# Reshaping a minibinder against CS7.4

The target is CS7.4 from Roseomonas, possibly a single domain of the protein.

Target sequence: MERLTGRVIWYQPAKSYGFIQADDGGPDVMVHVTALRAAGLEGLEKGQRLSFAVEDRGGRRGAVAIRVAEGGAER

Starting minibinder, 93 residues: MSKKFRELLKFIQEGMVEYFKHRYPKEAEKYLKELESPENKRFILRLARLVFKRDPKAAVRIKKKTKSPIQKKIANFIILVDYYLEIMEKLNQ

Predicted structure:
């Protein structure tokens, strides 16, 4: 599974989802609260740097296996 | 137009305003005005119908064929909404 880095564009706790702008220049990546809970996170802040694995379902990209990262890719 | 479809369309329209504001903050006023054009309103409605039918493959094909930069941005958002709705449906089963 491909891993990317990116930054949080927006996360809406009331709707349990948000978006990540990935560093690969591809389509934005959806993040759902279930992936945050699996990573032990309660929410995200705009601009926060993440590393994540990408689930790509026919051009729809979702983030899983999320980790907080600073300034670049996480191993 | 059914009540469920009107609710989906409202969710998409309100979410799109917020998405453009956060994703393209410097251009947001310009893009939000472009979204009001009849051409782009028809495009949004077309994609919203595909999301209502749960046909994301058709929506992705339309995105790939569209040459309008604003319509590609519209499609990118609506396709993400479809994925979000797929996840929410699985959680409710």
């Amino acid at each position: 599974m491909e891993r990317l880095t990116g930054r949080v564009i927006w996360y809406q706790p009331a709707k349990s989802y948000g978006f990540i702008q990935a560093d690969d220049g591809g389509p934005d990546v959806m993040v759902h609260v279930t992936a945050l809970r699996a990573a032990g996170l309660e929410g995200l802040e705009k601009g926060q740097r993440l590393s994540f694995a990408v689930e790509d379902r026919g051009g729809r990209r979702g983030a899983v296996a999320i980790r907080v990262a600073e300034g670049g890719a996480e191993r | 137009m059914s009540k469920k479809f009107r609710e989906l369309l409202k969710f998409i329209q309100e979410g799109m305003v917020e998405y453009f504001k956060h994703r393209y903050p410097k251009e947001a006023e310009k893009y939000l005005k472009e979204l009001e054009s009849p051409e782009n309103k028809r495009f949004i409605l077309r994609l919203a119908r595909l999301v209502f039918k749960r046909d994301p493959k058709a929506a992705v094909r339309i995105k790939k064929k569209t040459k309008s930069p604003i319509q590609k941005k519209i499609a990118n958002f609506i396709i993400l909404v479809d994925y979000y709705l797929e996840i929410m449906e699985k959680l409710n089963q």

The site lies mostly on the target's strands, which present Trp10, Tyr17, Phe19, Met30 and His32. The target's Asp28 adds a negative charge, and its Arg57, Arg60 and Arg61 form a basic patch. The binder meets this surface mainly with helices 1 and 5, with helix 4 alongside. All structures and effects on binding described here are inferred by computation, not observed in experiments. Each variant is made from, and compared with, the best design so far, called the incumbent.

## Leucine in place of Met16

Leucine in place of Met16, in binder helix 1, has a neutral predicted effect. Neither side chain keeps steady contact with the target, and exchanging hydrophobic residues of similar size probably disturbs the binder little. Methionine stays.

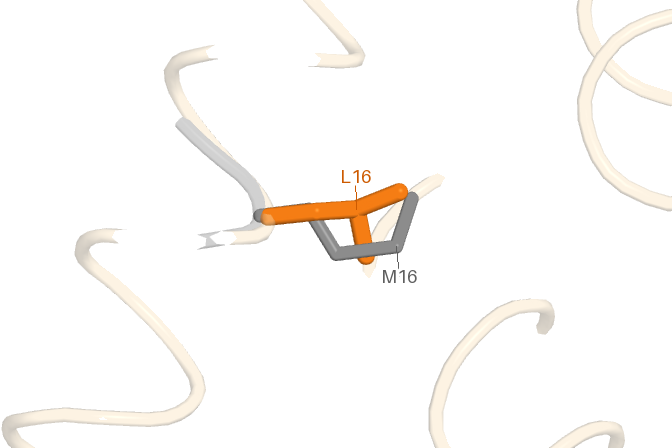
Leucine (orange) in place of the binder's Met16 (gray), with target residues, blue in other close-ups, too distant to be drawn. Here and below, any dashes link polar atoms that lie close in one sampled model; a bond that most other predictions lack is treated as absent in the text.

## Tryptophan in place of Leu80

With tryptophan in place of Leu80, in binder helix 5, predicted binding is essentially unchanged. Both side chains rest against the target's Phe19, Asp28 and Met30, so the larger ring seems to fit without finding new partners. The incumbent keeps leucine.

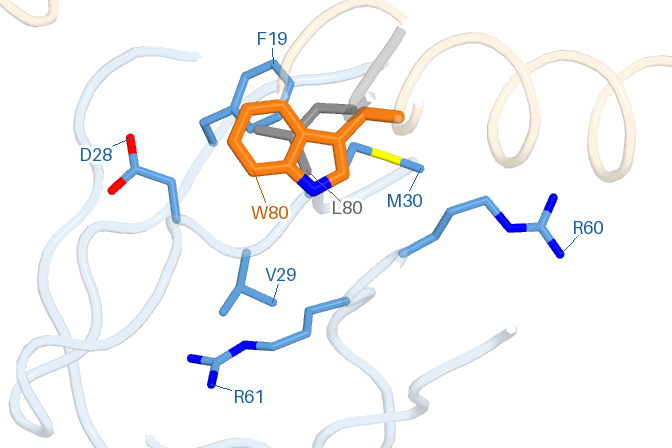
Tryptophan in place of Leu80, with target residues including Phe19, Asp28 and Met30.

## Glutamate in place of Tyr84

The predicted effect of glutamate in place of Tyr84, in binder helix 5, is negative. Tyrosine hydrogen-bonds to the backbone of the target's Lys15 and lies against its Tyr17 and His32. Glutamate keeps only the Tyr17 contact. The likely cost is the loss of both a broad aromatic surface and a far-reaching hydroxyl group, and tyrosine is retained.

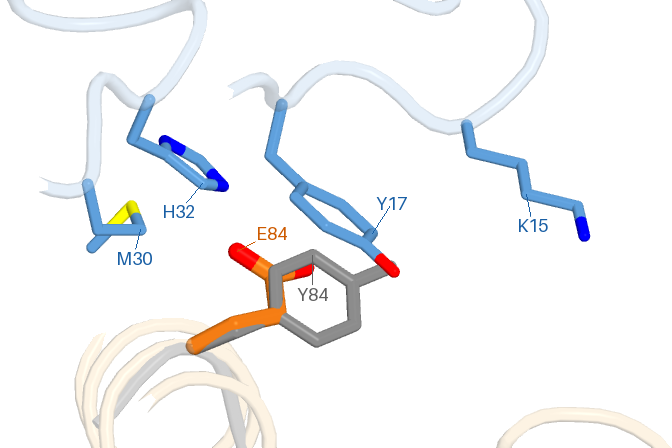
Glutamate in place of Tyr84, with the target's Lys15, Tyr17, Met30 and His32.

## Histidine in place of Tyr83

Histidine in place of the neighbouring Tyr83 has a negative predicted effect. Tyrosine spans the target's Met30, Arg57, Arg60, Arg61 and Gly62 and hydrogen-bonds to its Glu55, whereas histidine reaches only Met30 and Arg60. A ring that is both smaller and more polar may be a poor partner for methionine and the hydrocarbon stems of the arginines. The incumbent stands.

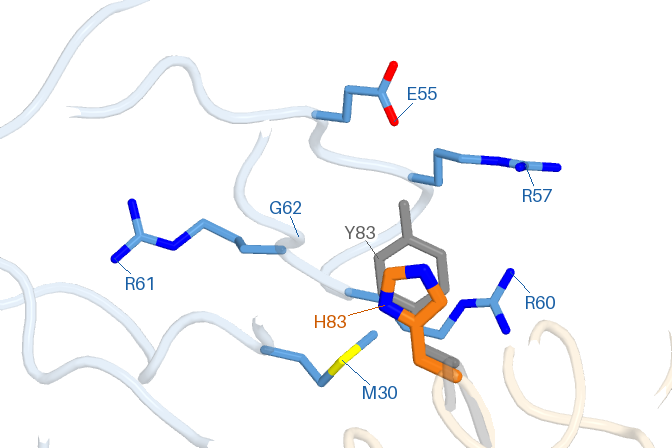
Histidine in place of Tyr83, with target residues including Met30, Glu55, Arg57 and Arg60.

## Tyrosine in place of both Phe11 and Ile79

This variant puts tyrosine in place of Phe11 in binder helix 1 and of Ile79 in helix 5, and the predicted effect is negative. Position 11 trades contact with the target's Lys15 for a glancing approach to its Tyr17. Position 79 keeps the target's Arg60 and adds Gly59. Meanwhile, binder Pro56 loses target Arg60, and binder His22 loses target Lys46. The added bulk may shift the binder, but neither mutation can be blamed alone. Both are dropped.

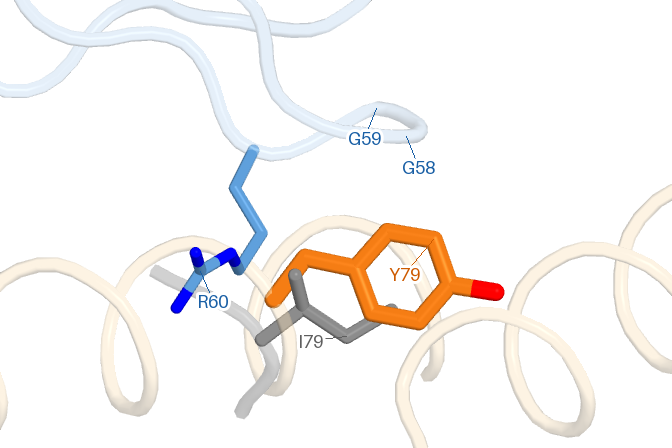
Tyrosine in place of Ile79, with the target's Gly58, Gly59 and Arg60.

## Serine in place of Arg23

For serine in place of Arg23, in binder helix 1, the predicted effect is strongly negative. Arginine extends along the target's Ile9 and Gln21 and forms a salt bridge with its Asp28. Serine, short and uncharged, only grazes the target's Ile9, Trp10 and Asp28. The binder's His22, Leu80 and Tyr83 also lose partners, although Leu80 gains target Arg60. Arginine's reach and charge thus appear to help seat the binder, and it stays.

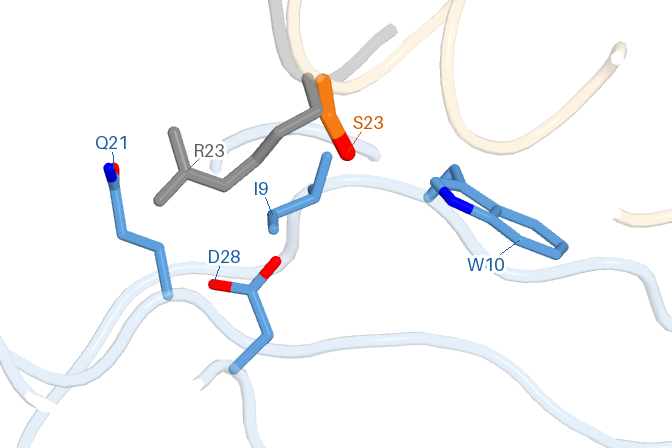
Serine in place of Arg23, with the target's Ile9, Trp10, Gln21 and Asp28.

## Glutamine in place of His22

Glutamine in place of His22, in binder helix 1, makes no appreciable difference to the prediction. Histidine touches the target's Trp10 and Lys46, while glutamine preserves the first contact and hydrogen-bonds to the lysine. One medium-sized polar residue seems to serve as well as the other, and histidine remains.

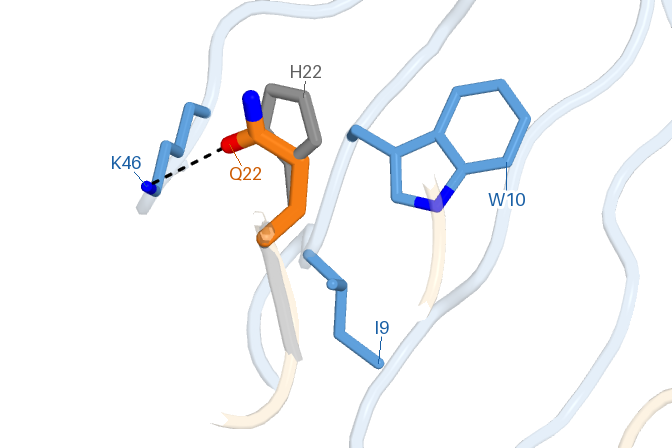
Glutamine in place of His22, with the target's Ile9, Trp10 and Lys46.

## Glutamate in place of Met88

The predicted effect of glutamate in place of Met88, late in binder helix 5, is positive. Methionine simply leans on the target's His32, whereas glutamate forms a hydrogen bond with it. A carboxylate can accept such a bond from the NH of a histidine ring, which plausibly makes it the better match. This variant becomes the incumbent.

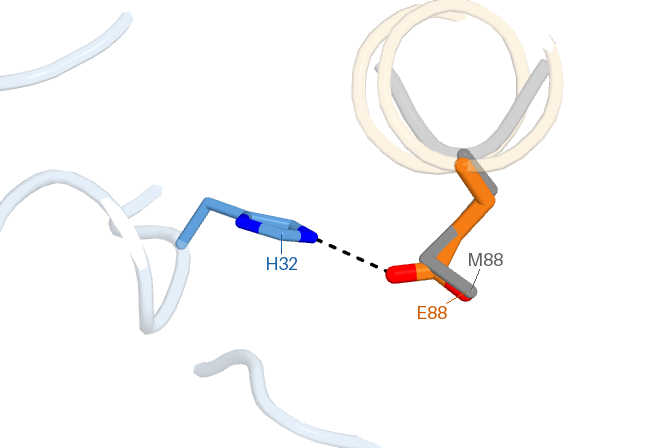
Glutamate in place of Met88, with the target's His32.

## Leucine in place of Gln71

With leucine in place of Gln71, early in binder helix 5, the predicted effect is neutral. Neither residue has a lasting contact with the target, so the added hydrophobic surface has no evident partner there. Binder Asp82 gains some packing against target Arg60, without apparent benefit. Glutamine is kept.

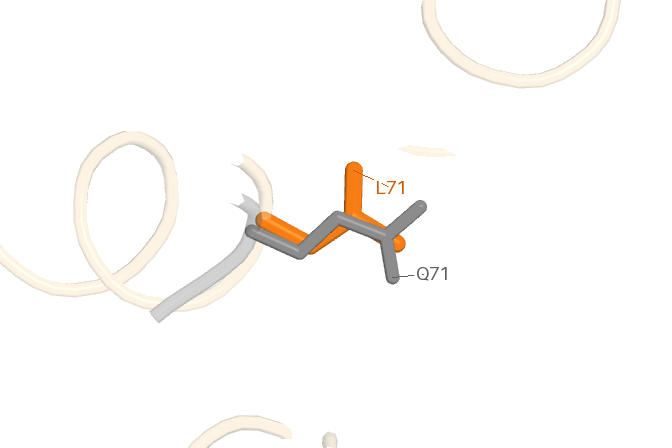
Leucine in place of Gln71, with no target residue near enough to be drawn.

## Leucine in place of Phe11

Leucine in place of Phe11, in binder helix 1, leaves predicted binding about where it is. In the incumbent, phenylalanine meets the target's Lys15 and Tyr17, and leucine holds on to Lys15 alone. The ring's extra contact therefore seems to contribute little. The mutation is not carried forward.

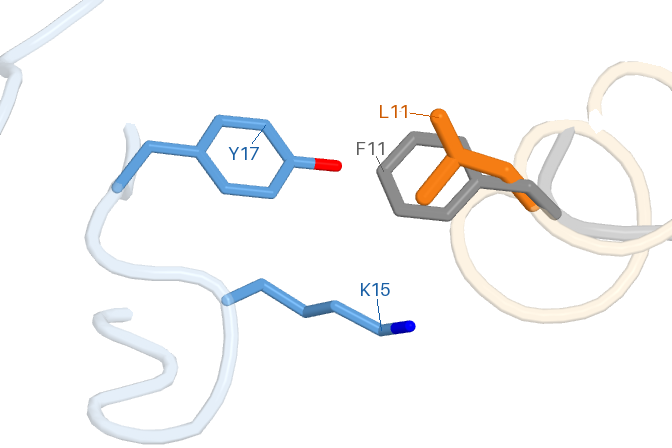
Leucine in place of Phe11, with the target's Lys15 and Tyr17.

## Histidine in place of Ile87

Histidine in place of Ile87, in binder helix 5, gives a negative predicted effect. Both residues sit against the target's His32, so the direct contacts do not explain the result. One turn away, binder Tyr83 loses target Arg61, which hints that the polar ring fits less comfortably than the branched hydrocarbon. Isoleucine stays.

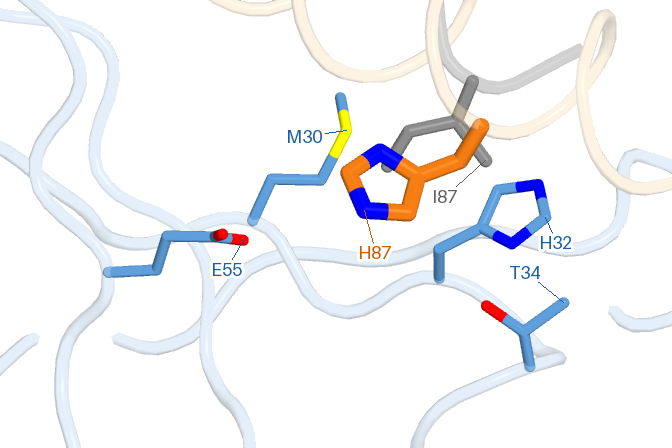
Histidine in place of Ile87, with the target's Met30, His32, Thr34 and Glu55.

## Leucine in place of Val60

The predicted effect of leucine in place of Val60, in binder helix 4, is negligible. Valine just brushes the target's Gly58, while the longer leucine settles against both Gly58 and Gly59 in that loop. Binder Leu80, however, loses target Met30, and the changes may offset each other. The incumbent keeps valine.

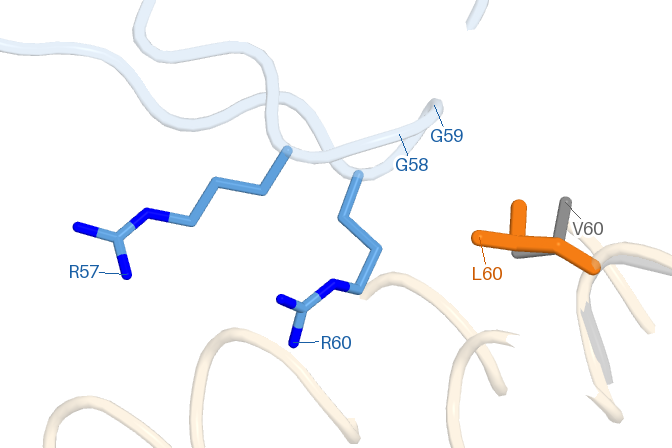
Leucine in place of Val60, with the target's Arg57, Gly58, Gly59 and Arg60.

## Serine in place of Asp82

Serine in place of Asp82, in binder helix 5, is predicted to be neutral. The salt bridge to the target's Arg60 becomes a hydrogen bond, and that arginine no longer lies close to the like-charged binder Arg54. Binder Leu80 again loses target Met30. An uncharged polar partner appears adequate here, but with no net gain, aspartate remains.

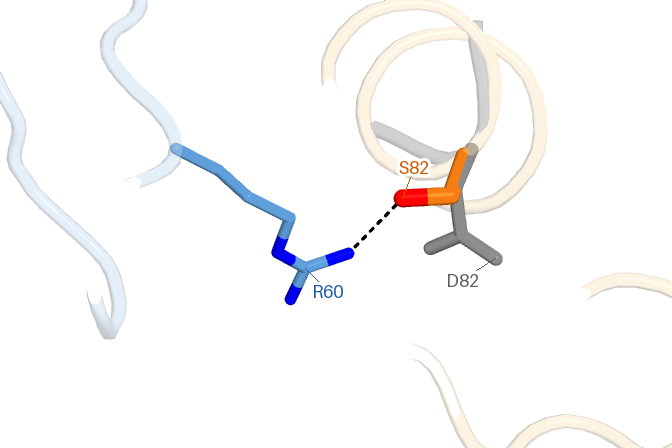
Serine in place of Asp82, with the target's Arg60.

## Leucine in place of Ala59

Leucine in place of Ala59, in binder helix 4, has a positive predicted effect. Neither residue is in steady contact with the target, so direct contacts offer no explanation. Binder Leu80 does gain target Val29, and the larger side chain at position 59 may adjust how the binder's helices fit together. Leu59 joins Glu88 in the new incumbent.

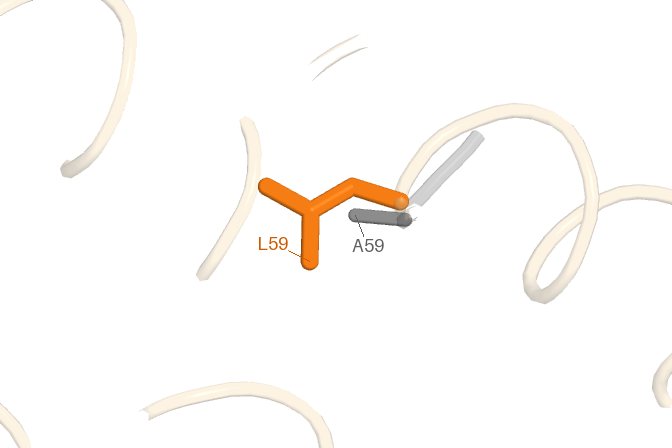
Leucine in place of Ala59, with no target residue near enough to be drawn.

## Alanine in place of Arg23

With alanine in place of Arg23, in binder helix 1, the predicted effect is negative. Alanine still touches the target's Ile9 but gives up Gln21 and the salt bridge to Asp28. Binder His22 also loses a hydrogen bond to target Lys46, and binder Leu80 parts from target Val29.

The penalty is milder than for serine, perhaps because alanine suits a helix and preserves some packing, though the two variants come from different incumbents. Both results suggest a need for length and positive charge, and arginine is retained.

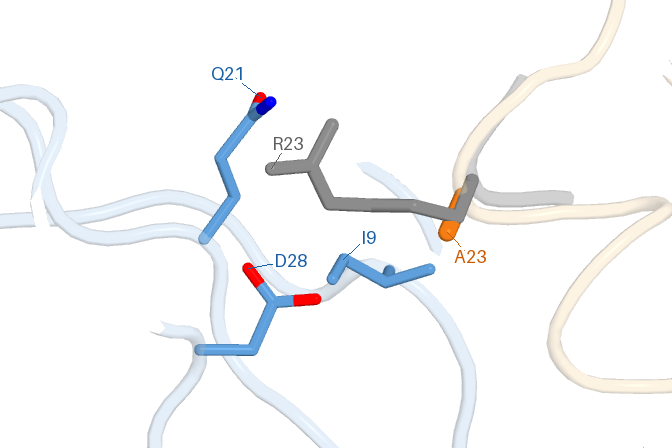
Alanine in place of Arg23, with the target's Ile9, Gln21 and Asp28.

## Arginine in place of Lys63 and leucine in place of Tyr83

Together, arginine in place of Lys63 in binder helix 4 and leucine in place of Tyr83 in helix 5 have a positive predicted effect. Lysine hardly reaches the target's Pro27, whereas arginine lies against it and hydrogen-bonds to the backbone of target Gly59. Binder Val60 now meets that glycine too. Leucine keeps the target's Met30, Arg60 and Arg61, but loses Arg57, Gly62 and the hydrogen bond to Glu55.

The new hold on the target's loops may outweigh those losses, or leucine may supply nonpolar packing that histidine at position 83 does not. Neither mutation is tested alone, so the credit belongs to the pair. Both enter the incumbent.

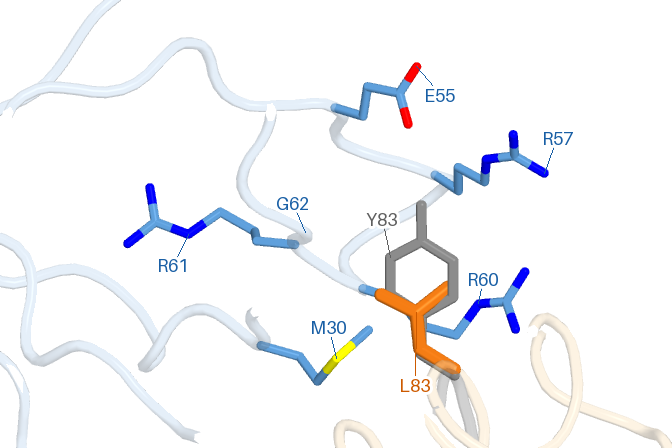
Leucine in place of Tyr83, with target residues including Met30, Glu55, Arg60 and Arg61.

## Lysine in place of Asp82

The predicted effect of lysine in place of Asp82, in binder helix 5, is strongly negative. Lysine still touches the target's Arg60, but the salt bridge is gone and a positive charge now faces the basic patch. Because serine gives up the same salt bridge without penalty, repulsion is the likelier cause, perhaps compounded by lysine's length. Aspartate stays.

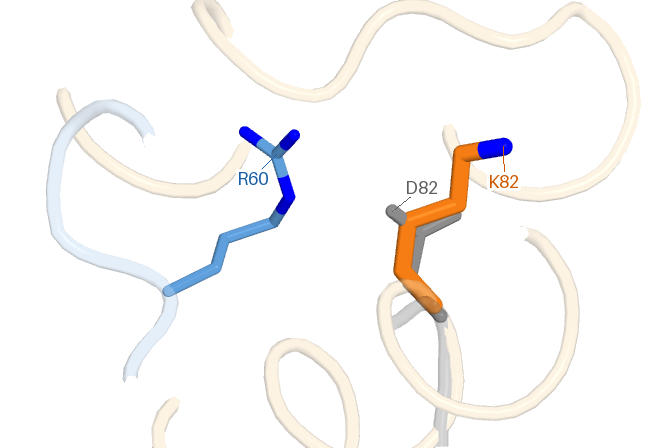
Lysine in place of Asp82, with the target's Arg60.

## The resulting design

The best design overall carries leucine in place of Ala59, arginine in place of Lys63, leucine in place of Tyr83 and glutamate in place of Met88. Relative to the start, their combined predicted effect is strongly positive, and the interface is modelled with confidence.

Final sequence: MSKKFRELLKFIQEGMVEYFKHRYPKEAEKYLKELESPENKRFILRLARLVFKRDPKALVRIRKKTKSPIQKKIANFIILVDLYLEIEEKLNQ

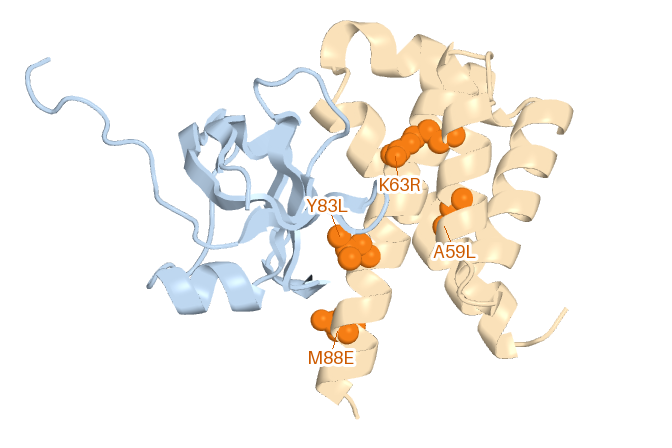
The final complex, with the target pale blue, the binder pale orange and the side chains that differ from the start as orange spheres.

## What CS7.4 wants from a binder

On binder helix 1, the predictions favor arginine at position 23, long enough to cross the target's Ile9 and Gln21 and pair with its Asp28. On helix 5, they favor hydrophobic or aromatic side chains over the target's Tyr17, Phe19, Met30 and His32: leucine or tryptophan at 80, tyrosine at 84 and isoleucine at 87. A hydrogen-bonding glutamate at 88 further suits the target's His32.

Around the target's basic patch and loops, they favor aspartate or serine at binder position 82, and arginine at 63 combined with leucine at 83. Leucine at 59 appears to help indirectly. The binder's Glu18, Tyr19, Phe77 and Glu86 also make contacts, but no variant tests their importance.

The predictions argue most strongly against serine at binder position 23 and lysine at 82. They also disfavor alanine at 23, glutamate at 84, histidine at 83 or 87, and tyrosines at 11 and 79 together. Extra bulk at 60 or 80 brings no predicted gain.